# Mutating a nanobody against the PH domain of phospholipase C gamma-1

The target is the PH domain of human 1-phosphatidylinositol 4,5-bisphosphate phosphodiesterase gamma-1.

Target sequence: RSLEVGTVMTLFYSKKSQRPERKTFQVKLETRQITWSRGADKIEGAIDIREIKEIRPGKTSRDFDRYQEDPAFRPDQSHCFVILYGMEFRLKTLSLQATSEDEVNMWIKGLTWLME

Starting nanobody, numbered sequentially rather than by an antibody scheme: EVQLVESGGGLVQPGGSLTLSCAASGSTITNYSPAWYRQAPGKKRELVAGIITPDSTLYMDSVKGRFTISRDNAKNSVYLQMNSLRAEDTAVYYCAALRIAGYKITDYWGQGTLVTVSS

Here is the predicted structure of the unmutated complex.
Amino acid sequence: RSLEVGTVMTLFYSKKSQRPERKTFQVKLETRQITWSRGADKIEGAIDIREIKEIRPGKTSRDFDRYQEDPAFRPDQSHCFVILYGMEFRLKTLSLQATSEDEVNMWIKGLTWLME
Amino acid sequence: EVQLVESGGGLVQPGGSLTLSCAASGSTITNYSPAWYRQAPGKKRELVAGIITPDSTLYMDSVKGRFTISRDNAKNSVYLQMNSLRAEDTAVYYCAALRIAGYKITDYWGQGTLVTVSS
Repeated sequence: RSLEVGTVMTLFYSKKSQRPERKTFQVKLETRQITWSRGADKIEGAIDIREIKEIRPGKTSRDFDRYQEDPAFRPDQSHCFVILYGMEFRLKTLSLQATSEDEVNMWIKGLTWLME
Repeated sequence: EVQLVESGGGLVQPGGSLTLSCAASGSTITNYSPAWYRQAPGKKRELVAGIITPDSTLYMDSVKGRFTISRDNAKNSVYLQMNSLRAEDTAVYYCAALRIAGYKITDYWGQGTLVTVSS
């Protein structure tokens, strides 16, 4: 619903050895972070919104490409987006599958505003 | 393409209220997601509030509970109601309109309206 309450999305990892997993993603406005967790209590990772370089709608990363032949992990383009973040010589991706195009648009709009 | 013009800025004492207006022309504001930003002297422009969908708004913590963003589709306008104003709210306030269509993110900006909160 809102970015602060949290959105369950499937994370497609950068490492081949980690299969996609469902996580709860939240925007923390106080610290300007995106955080994710496998449940309500334990934050597993975070990125600083100020380190975001680009947001790409769709399945626009190698993280998604690894699974193009896997029927269990073939989300619709309209349900996916990629966050590029980090330092200029070590860019990373956060590749996310939401449950609807509306959720993708909510995240892209909110993050675009917070990055401005 | 949409054009945005802000109005309603001025000088107000701490604790006071102002309503900012943003008139849209050239296109209906319903095609866009509106937001307000502000830029204080010597600082970067920052988001204040935005309407993501008719049912979903985002407020920065510094203004939550004091400011309300709203939209009037019949008047093709966006508003920012600012209550309990503080000196820290002094800034030029900008109306913005965002659209995502396909893989394109497009935004439009007004010229800004000055709000000064001072004794």

All structures and binding effects described here are predicted by computation, not measured in a laboratory.

## I52L and T106Y

This double mutant is predicted to bind better than the starting nanobody. In the binder's CDR2, I52 rests against target M106, K109 and W113. Leucine keeps those partners and also reaches target L3, though a backbone hydrogen bond to K109 disappears. Binder position 106, in CDR3, has no lasting contact as threonine or tyrosine.

The wider hydrophobic contact may help, but this pair cannot show which mutation is responsible. Both carry forward into the baseline, the best design so far.

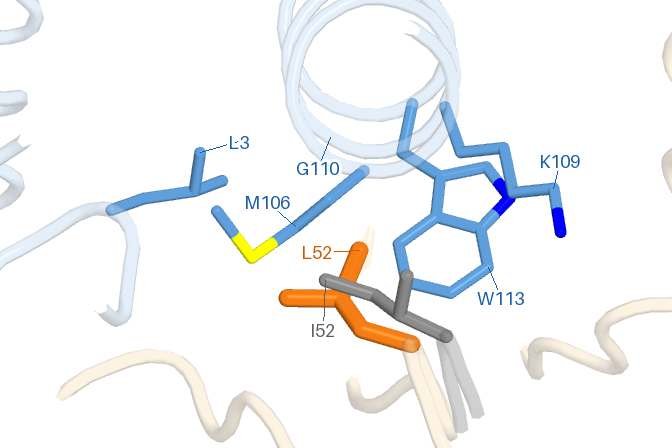
I52L beside target L3, M106, K109 and W113, with the old side chain in gray, the new one in orange and target residues in blue. Here and below, any dashes link polar atoms that lie close in one sampled model; the text goes by what most predictions agree on, which may be fewer bonds.

## L98Q

L98Q is computed to be unfavorable, so the baseline stands. The CDR3 leucine lies across target K109, T112 and W113, while glutamine keeps only K109. Binder Y37 also loses its hydrogen bond to the target's W113 backbone. A polar amide is probably a poor substitute for leucine against an indole ring and the hydrocarbon stem of a lysine.

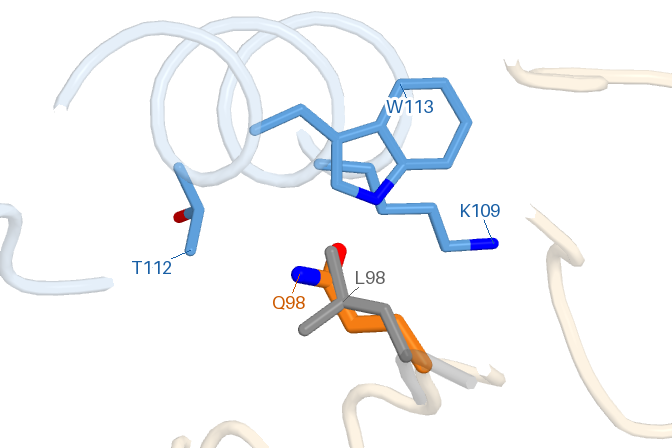
L98Q with target K109, T112 and W113.

## L52Y

With tyrosine at CDR2 position 52, the nanobody is expected to be a far weaker binder. Leucine fits among target L3, M106, K109 and W113, and a rigid ring may be too large for that space. The mutant cannot be placed reliably on the target, so crowding remains an inference. L52 stays.

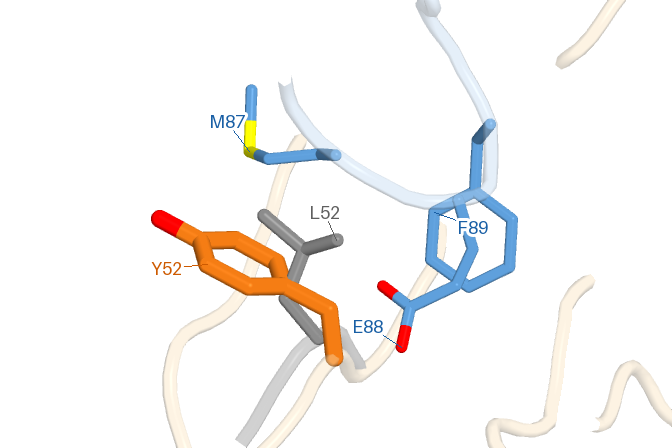
L52Y near target M87, E88 and F89, with the old binder overlaid on the new pose.

## P34I, A35M and G50I

Together, these mutations are predicted to destabilize the complex severely, and none is kept. In the baseline, CDR1 residue A35 sits against target W113, while P34 in CDR1 and G50 in CDR2 only graze it. All three replacements add bulk near that tryptophan, and replacing proline and glycine could also change the backbone's shape. Without a trustworthy model of the bound mutant, these explanations cannot be separated.

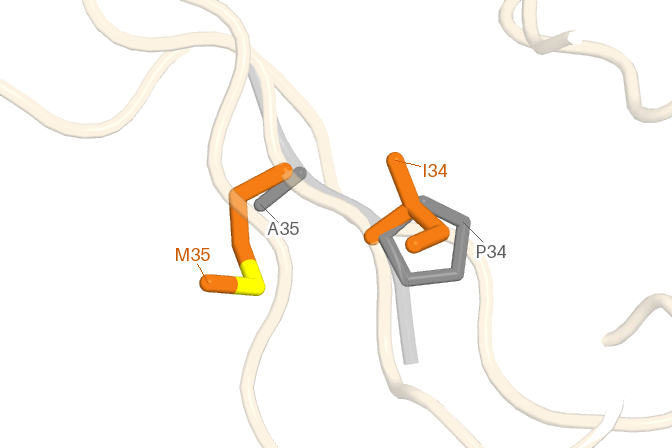
A35M and P34I, with the old binder overlaid on the new pose.

## S56Y

S56Y is predicted to stabilize the complex. The CDR2 serine only brushes target S2, whereas tyrosine lies against target S2, L3 and M106 and forms a hydrogen bond with E4. Its ring appears broad enough to span the target's N-terminal segment and the neighboring helix, adding contact where serine offers almost none. Y56 joins the baseline.

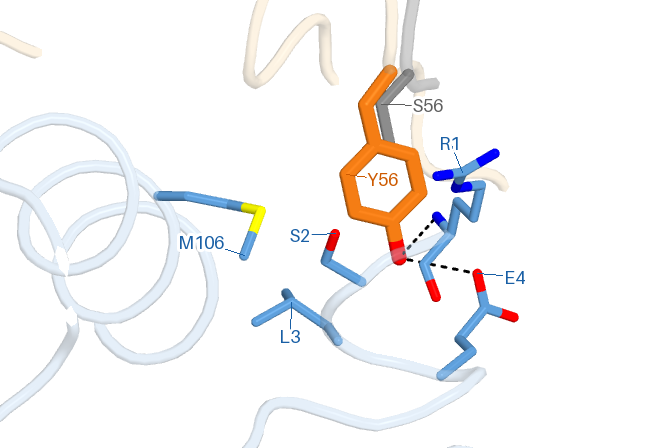
S56Y with target S2, L3, E4 and M106.

## I51K and L58Y

This CDR2 pair is predicted to bind far worse and is dropped. Binder I51 has only marginal contact with target W113, while binder L58 meets target E4 and L29. Position 51 usually points into a nanobody's core, where a charge would be costly, and tyrosine may crowd position 58. The mutant's placement is too uncertain for its contacts to support either idea.

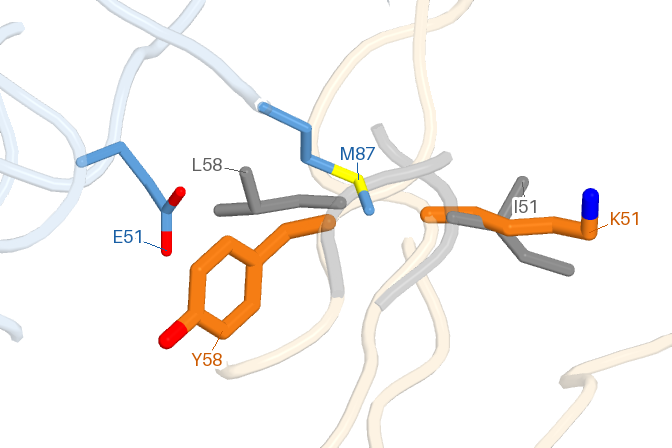
L58Y and I51K near target E51 and M87, with the old binder overlaid on the new pose.

## L52I

Restoring the original isoleucine is computed to be unfavorable, and the baseline keeps leucine. I52 holds on to target M106 and W113 but gives up L3 and K109. Nearby, binder Y56 and L58 both lose their contacts with target E4.

The two side chains are the same size, but isoleucine branches closer to the backbone. In this sequence, leucine's shape seems to seat CDR2 better.

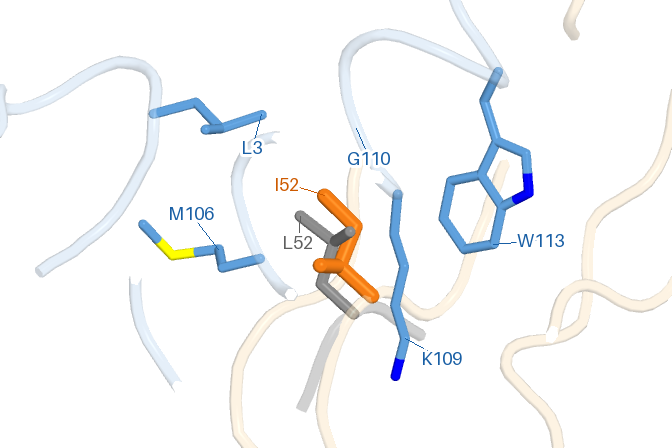
L52I with target L3, M106, K109 and W113.

## Y56N

The Y56N mutant is expected to be a weaker binder. Asparagine still touches target S2, but the contacts with L3 and M106 and the hydrogen bond to E4 are gone. Although an amide can form hydrogen bonds, it probably lacks the reach and nonpolar surface that tyrosine supplies here. Y56 remains.

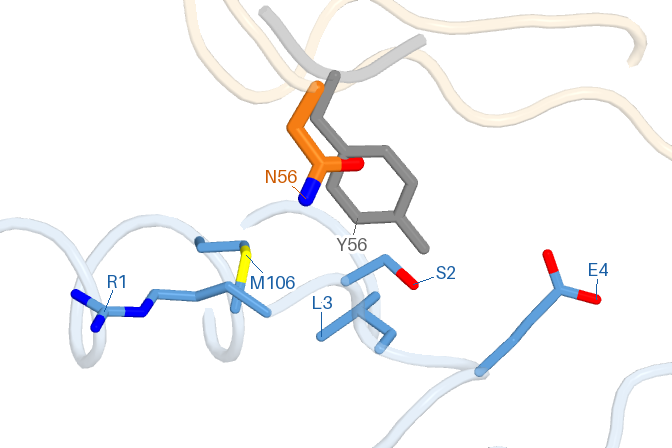
Y56N with target S2, L3, E4 and M106.

## L52I and Y103G

This combination is predicted to bind about as well as the baseline, which stays unchanged. I52 again loses its packing against target L3 and K109, but this time makes a backbone hydrogen bond to K109. In CDR3, Y103 covers target P57, G58 and Q77, while glycine only skims P57.

The contacts do not clearly explain why these losses are tolerated. The cost of L52I apparently depends on the rest of the sequence.

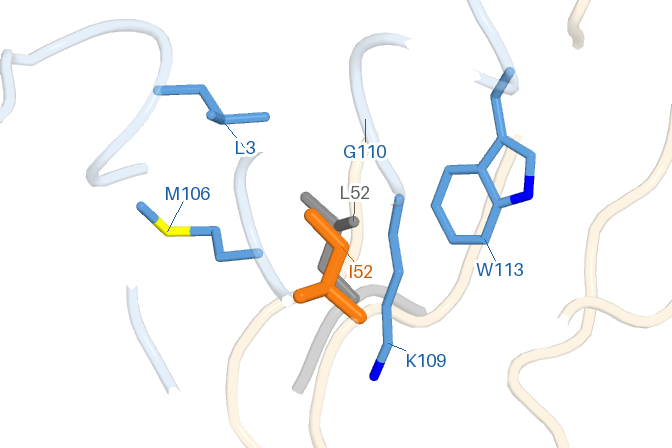
L52I among target L3, M106, K109, G110 and W113.

## Y103G

On its own, Y103G is computed to be roughly neutral and is not adopted. Removing the ring again sacrifices nearly all contact with target P57, G58 and Q77, and binder K64 loses its salt bridge to target E4. A visible contact need not bring a net benefit, and this tyrosine seems dispensable in the current baseline.

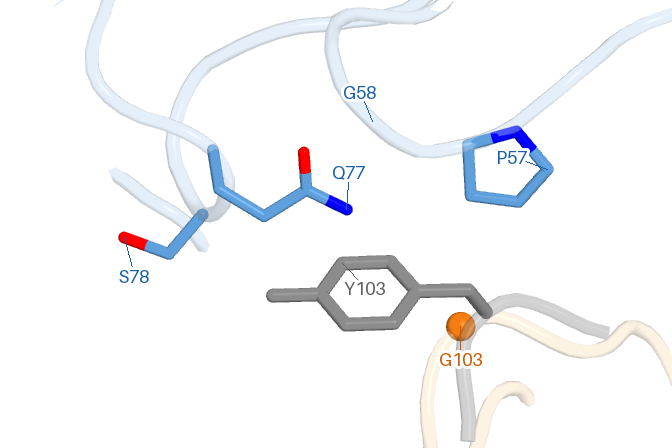
Y103G with target P57, G58, Q77 and S78.

## A35Y and I105Y

The two tyrosines are predicted to destabilize the complex greatly, so neither carries forward. In the baseline, A35 in CDR1 meets target W113, and I105 in CDR3 meets target P57 and I108. No dependable bound arrangement emerges for the mutant. As with A35M, a larger residue at 35 may take the room W113 needs, though I105Y could also be responsible.

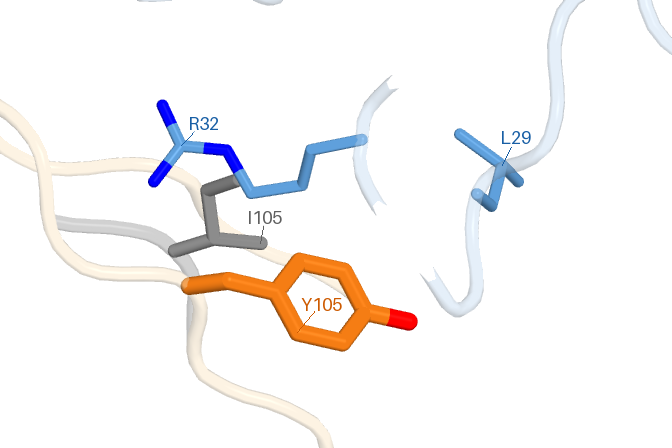
I105Y near target L29 and R32, with the old binder overlaid on the new pose.

## L52I, T57S and D107T

This triple mutant is predicted to bind slightly better. In CDR3, D107 holds a negative charge close to target E116. Threonine removes that charge and settles against target W113. In CDR2, I52 keeps target M106 and K109 but loses L3 and W113, and position 57 has no consistent contact before or after. Binder S33 switches its hydrogen bond from target K109 to W113, and binder T53 gains target M106.

Relief of charge repulsion is a plausible source of the small gain, but D107T is not tested alone. All three mutations enter the baseline.

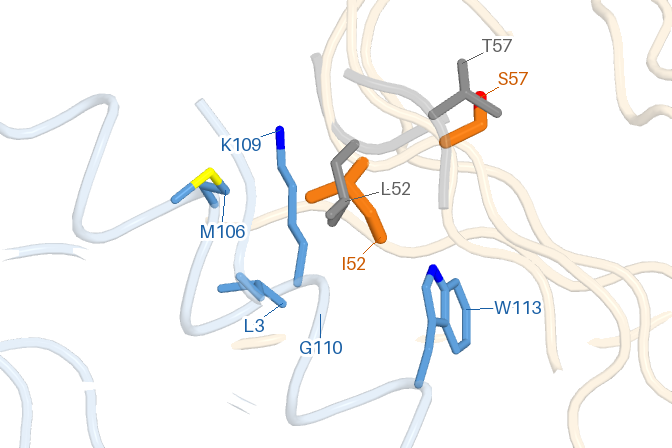
L52I and T57S with target L3, M106, K109 and W113.

## A96L and I105R

These CDR3 mutations are computed to be unfavorable and are set aside. A96 contacts target W113, yet the larger leucine hardly does. I105 fills a hydrophobic patch of target I55, P57 and I108, which arginine trades for a hydrogen bond to the I55 backbone. Both positions lose nonpolar contact, and the new bond probably cannot make up for it.

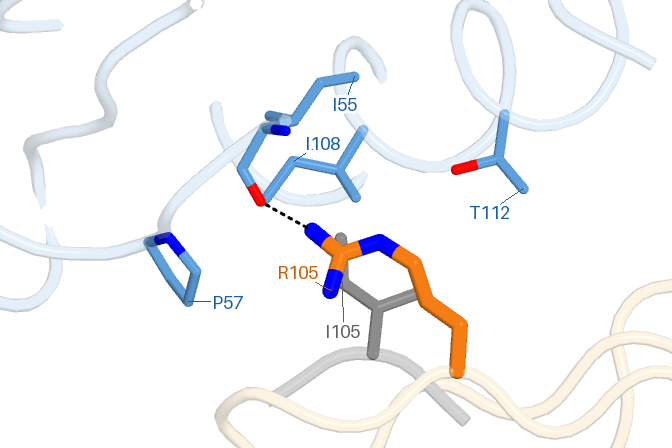
I105R with target I55, P57, I108 and T112.

## S33D, L58E and A96F

A much weaker binder is expected from this trio, and the baseline holds. In CDR1, D33 gains a salt bridge to target K109 in place of serine's hydrogen bond to W113. In CDR2, E58 gives up leucine's contacts with target L29 and L114. In CDR3, F96 only grazes target W113, which binder A35 and Y37 also stop packing against.

Whichever mutation matters most, an attractive charge pair seems unable to offset so much lost hydrophobic contact.

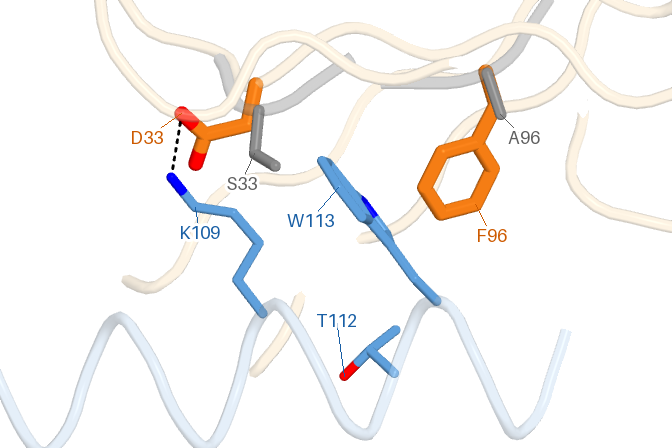
S33D and A96F with target K109, T112 and W113.

## Y103G

Made in the baseline that now carries I52, S57 and T107, Y103G is predicted to bind worse. The local loss is the same as before, at target P57, G58 and Q77. This time, however, binder S33 also loses its hydrogen bond to target W113, and binder T53 and Y56 lose target M106 and L3, respectively.

The ring may help hold this version of the nanobody in position, which would make its value depend on context. Y103 is retained.

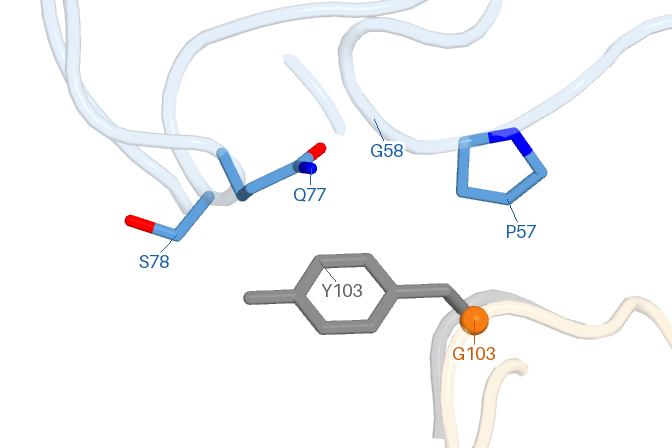
Y103G beside target P57, G58, Q77 and S78.

## Y56S

Going back to serine at CDR2 position 56 is predicted to destabilize the complex. In this baseline, tyrosine covers target S2, L3 and M106 and hydrogen-bonds to the L3 backbone. Serine touches only target R1. The result mirrors S56Y and suggests that the ring's reach still matters after the intervening mutations, so Y56 stays.

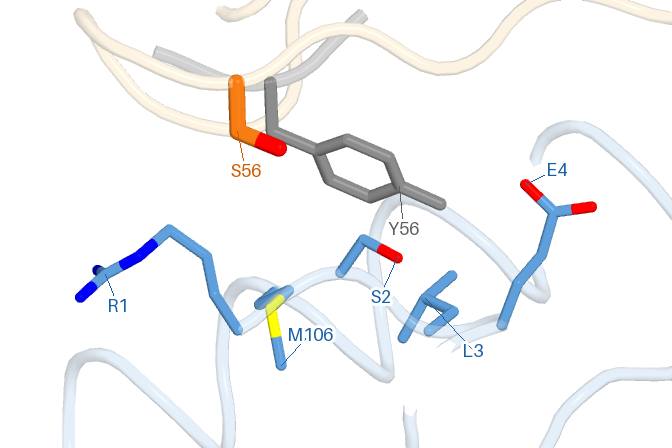
Y56S with target R1, S2, L3 and M106.

## S33W, L98T and I100L

This mutant is computed to be highly unfavorable and is discarded. In CDR1, W33 contacts target I108, K109 and W113 but lacks serine's hydrogen bond. In CDR3, T98 keeps only a trace of leucine's contact with target T112 and W113, and L100 meets target P57 instead of N105, I108 and K109.

The bulky tryptophan may displace CDR3 from the target helix. Threonine could also be a poor match at 98, as polar glutamine is.

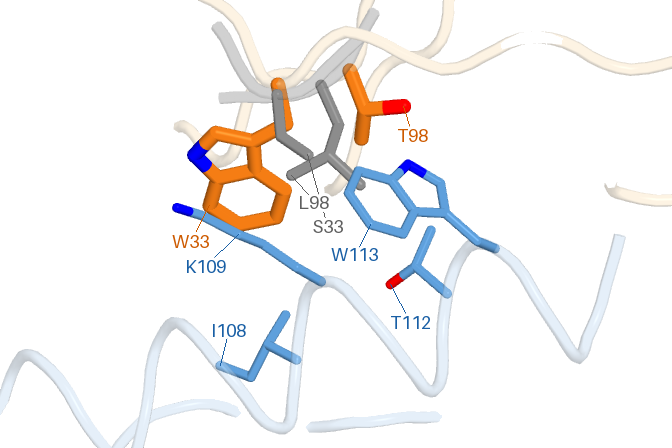
S33W and L98T with target I108, K109, T112 and W113.

## Y56Q

Y56Q is predicted to bind much worse, leaving the baseline in place. Glutamine makes only glancing contact with target S2 and M106 and loses both the packing and the hydrogen bond at L3. Like serine and asparagine, it seems unable to replace a flat aromatic surface. The contacts do not explain why its penalty is larger.

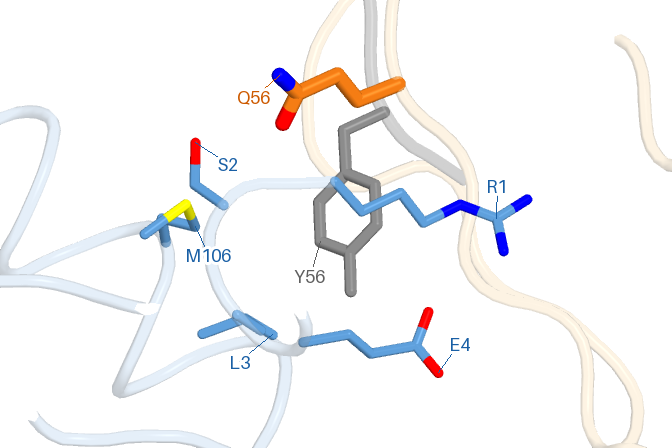
Y56Q with target S2, L3, E4 and M106.

## A35W, A97V and I100F

With these three mutations, the nanobody is expected to be a far weaker binder, and none is adopted. In the baseline, target W113 lies against A35 in CDR1 and just brushes A97 in CDR3, while binder I100 sits on target N105, I108 and K109. The mutant's binding geometry is unresolved. Crowding at position 35 would fit the methionine and tyrosine mutants too, but the other two mutations also add bulk.

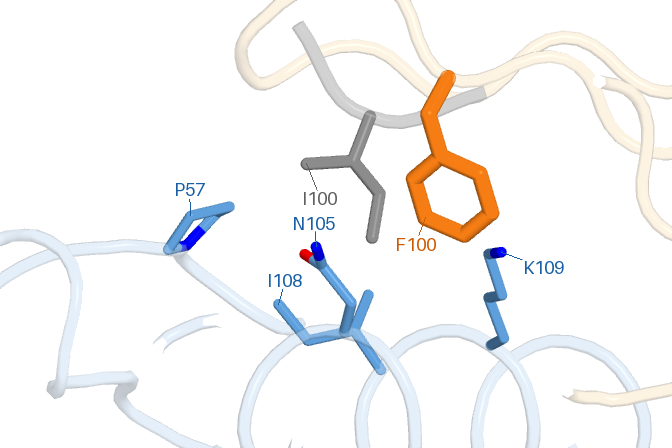
I100F near target P57, N105, I108 and K109, with the old binder overlaid on the new pose.

## The final design

The best design overall is the baseline established by L52I, T57S and D107T, and it is predicted to bind far better than the starting nanobody. Because position 52 returns to isoleucine, its net mutations are S56Y, T57S, T106Y and D107T.

Final sequence: EVQLVESGGGLVQPGGSLTLSCAASGSTITNYSPAWYRQAPGKKRELVAGIITPDYSLYMDSVKGRFTISRDNAKNSVYLQMNSLRAEDTAVYYCAALRIAGYKIYTYWGQGTLVTVSS

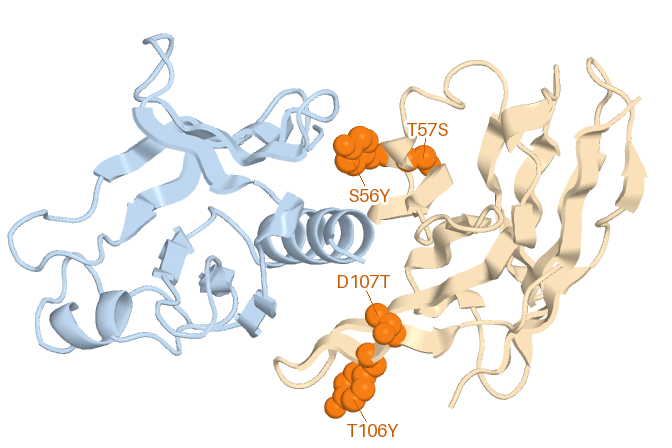
The final complex, with the target in pale blue, the binder in pale orange and side chains that differ from the start as orange spheres.

## What this target wants from a binder

The predictions favor a close, mostly hydrophobic fit around the target helix running from N105 to L114. In the confidently modelled final complex, target W113 is surrounded by binder A35, Y37, L47, A96, L98 and T107, with hydrogen bonds from S33 and Y37. Small residues look safest at binder positions 33, 35 and 96. Every mutant that enlarges one is predicted to bind worse, although each also carries other mutations.

The clearest single preferences are tyrosine at binder position 56, spanning target S2, L3 and M106, and leucine at 98, lying across the helix. The polar, nonaromatic replacements tried at these positions are all computed to be unfavorable. Position 52 accepts leucine or isoleucine depending on context, but tyrosine is strongly disfavored there. Binder Y103 is worth keeping in the final sequence.

Combined mutations give more tentative support to aliphatic side chains at binder positions 58, 100 and 105, and to an uncharged residue at 107, near target E116. The predictions argue against crowding target W113, and against giving up hydrophobic packing for an isolated salt bridge or hydrogen bond.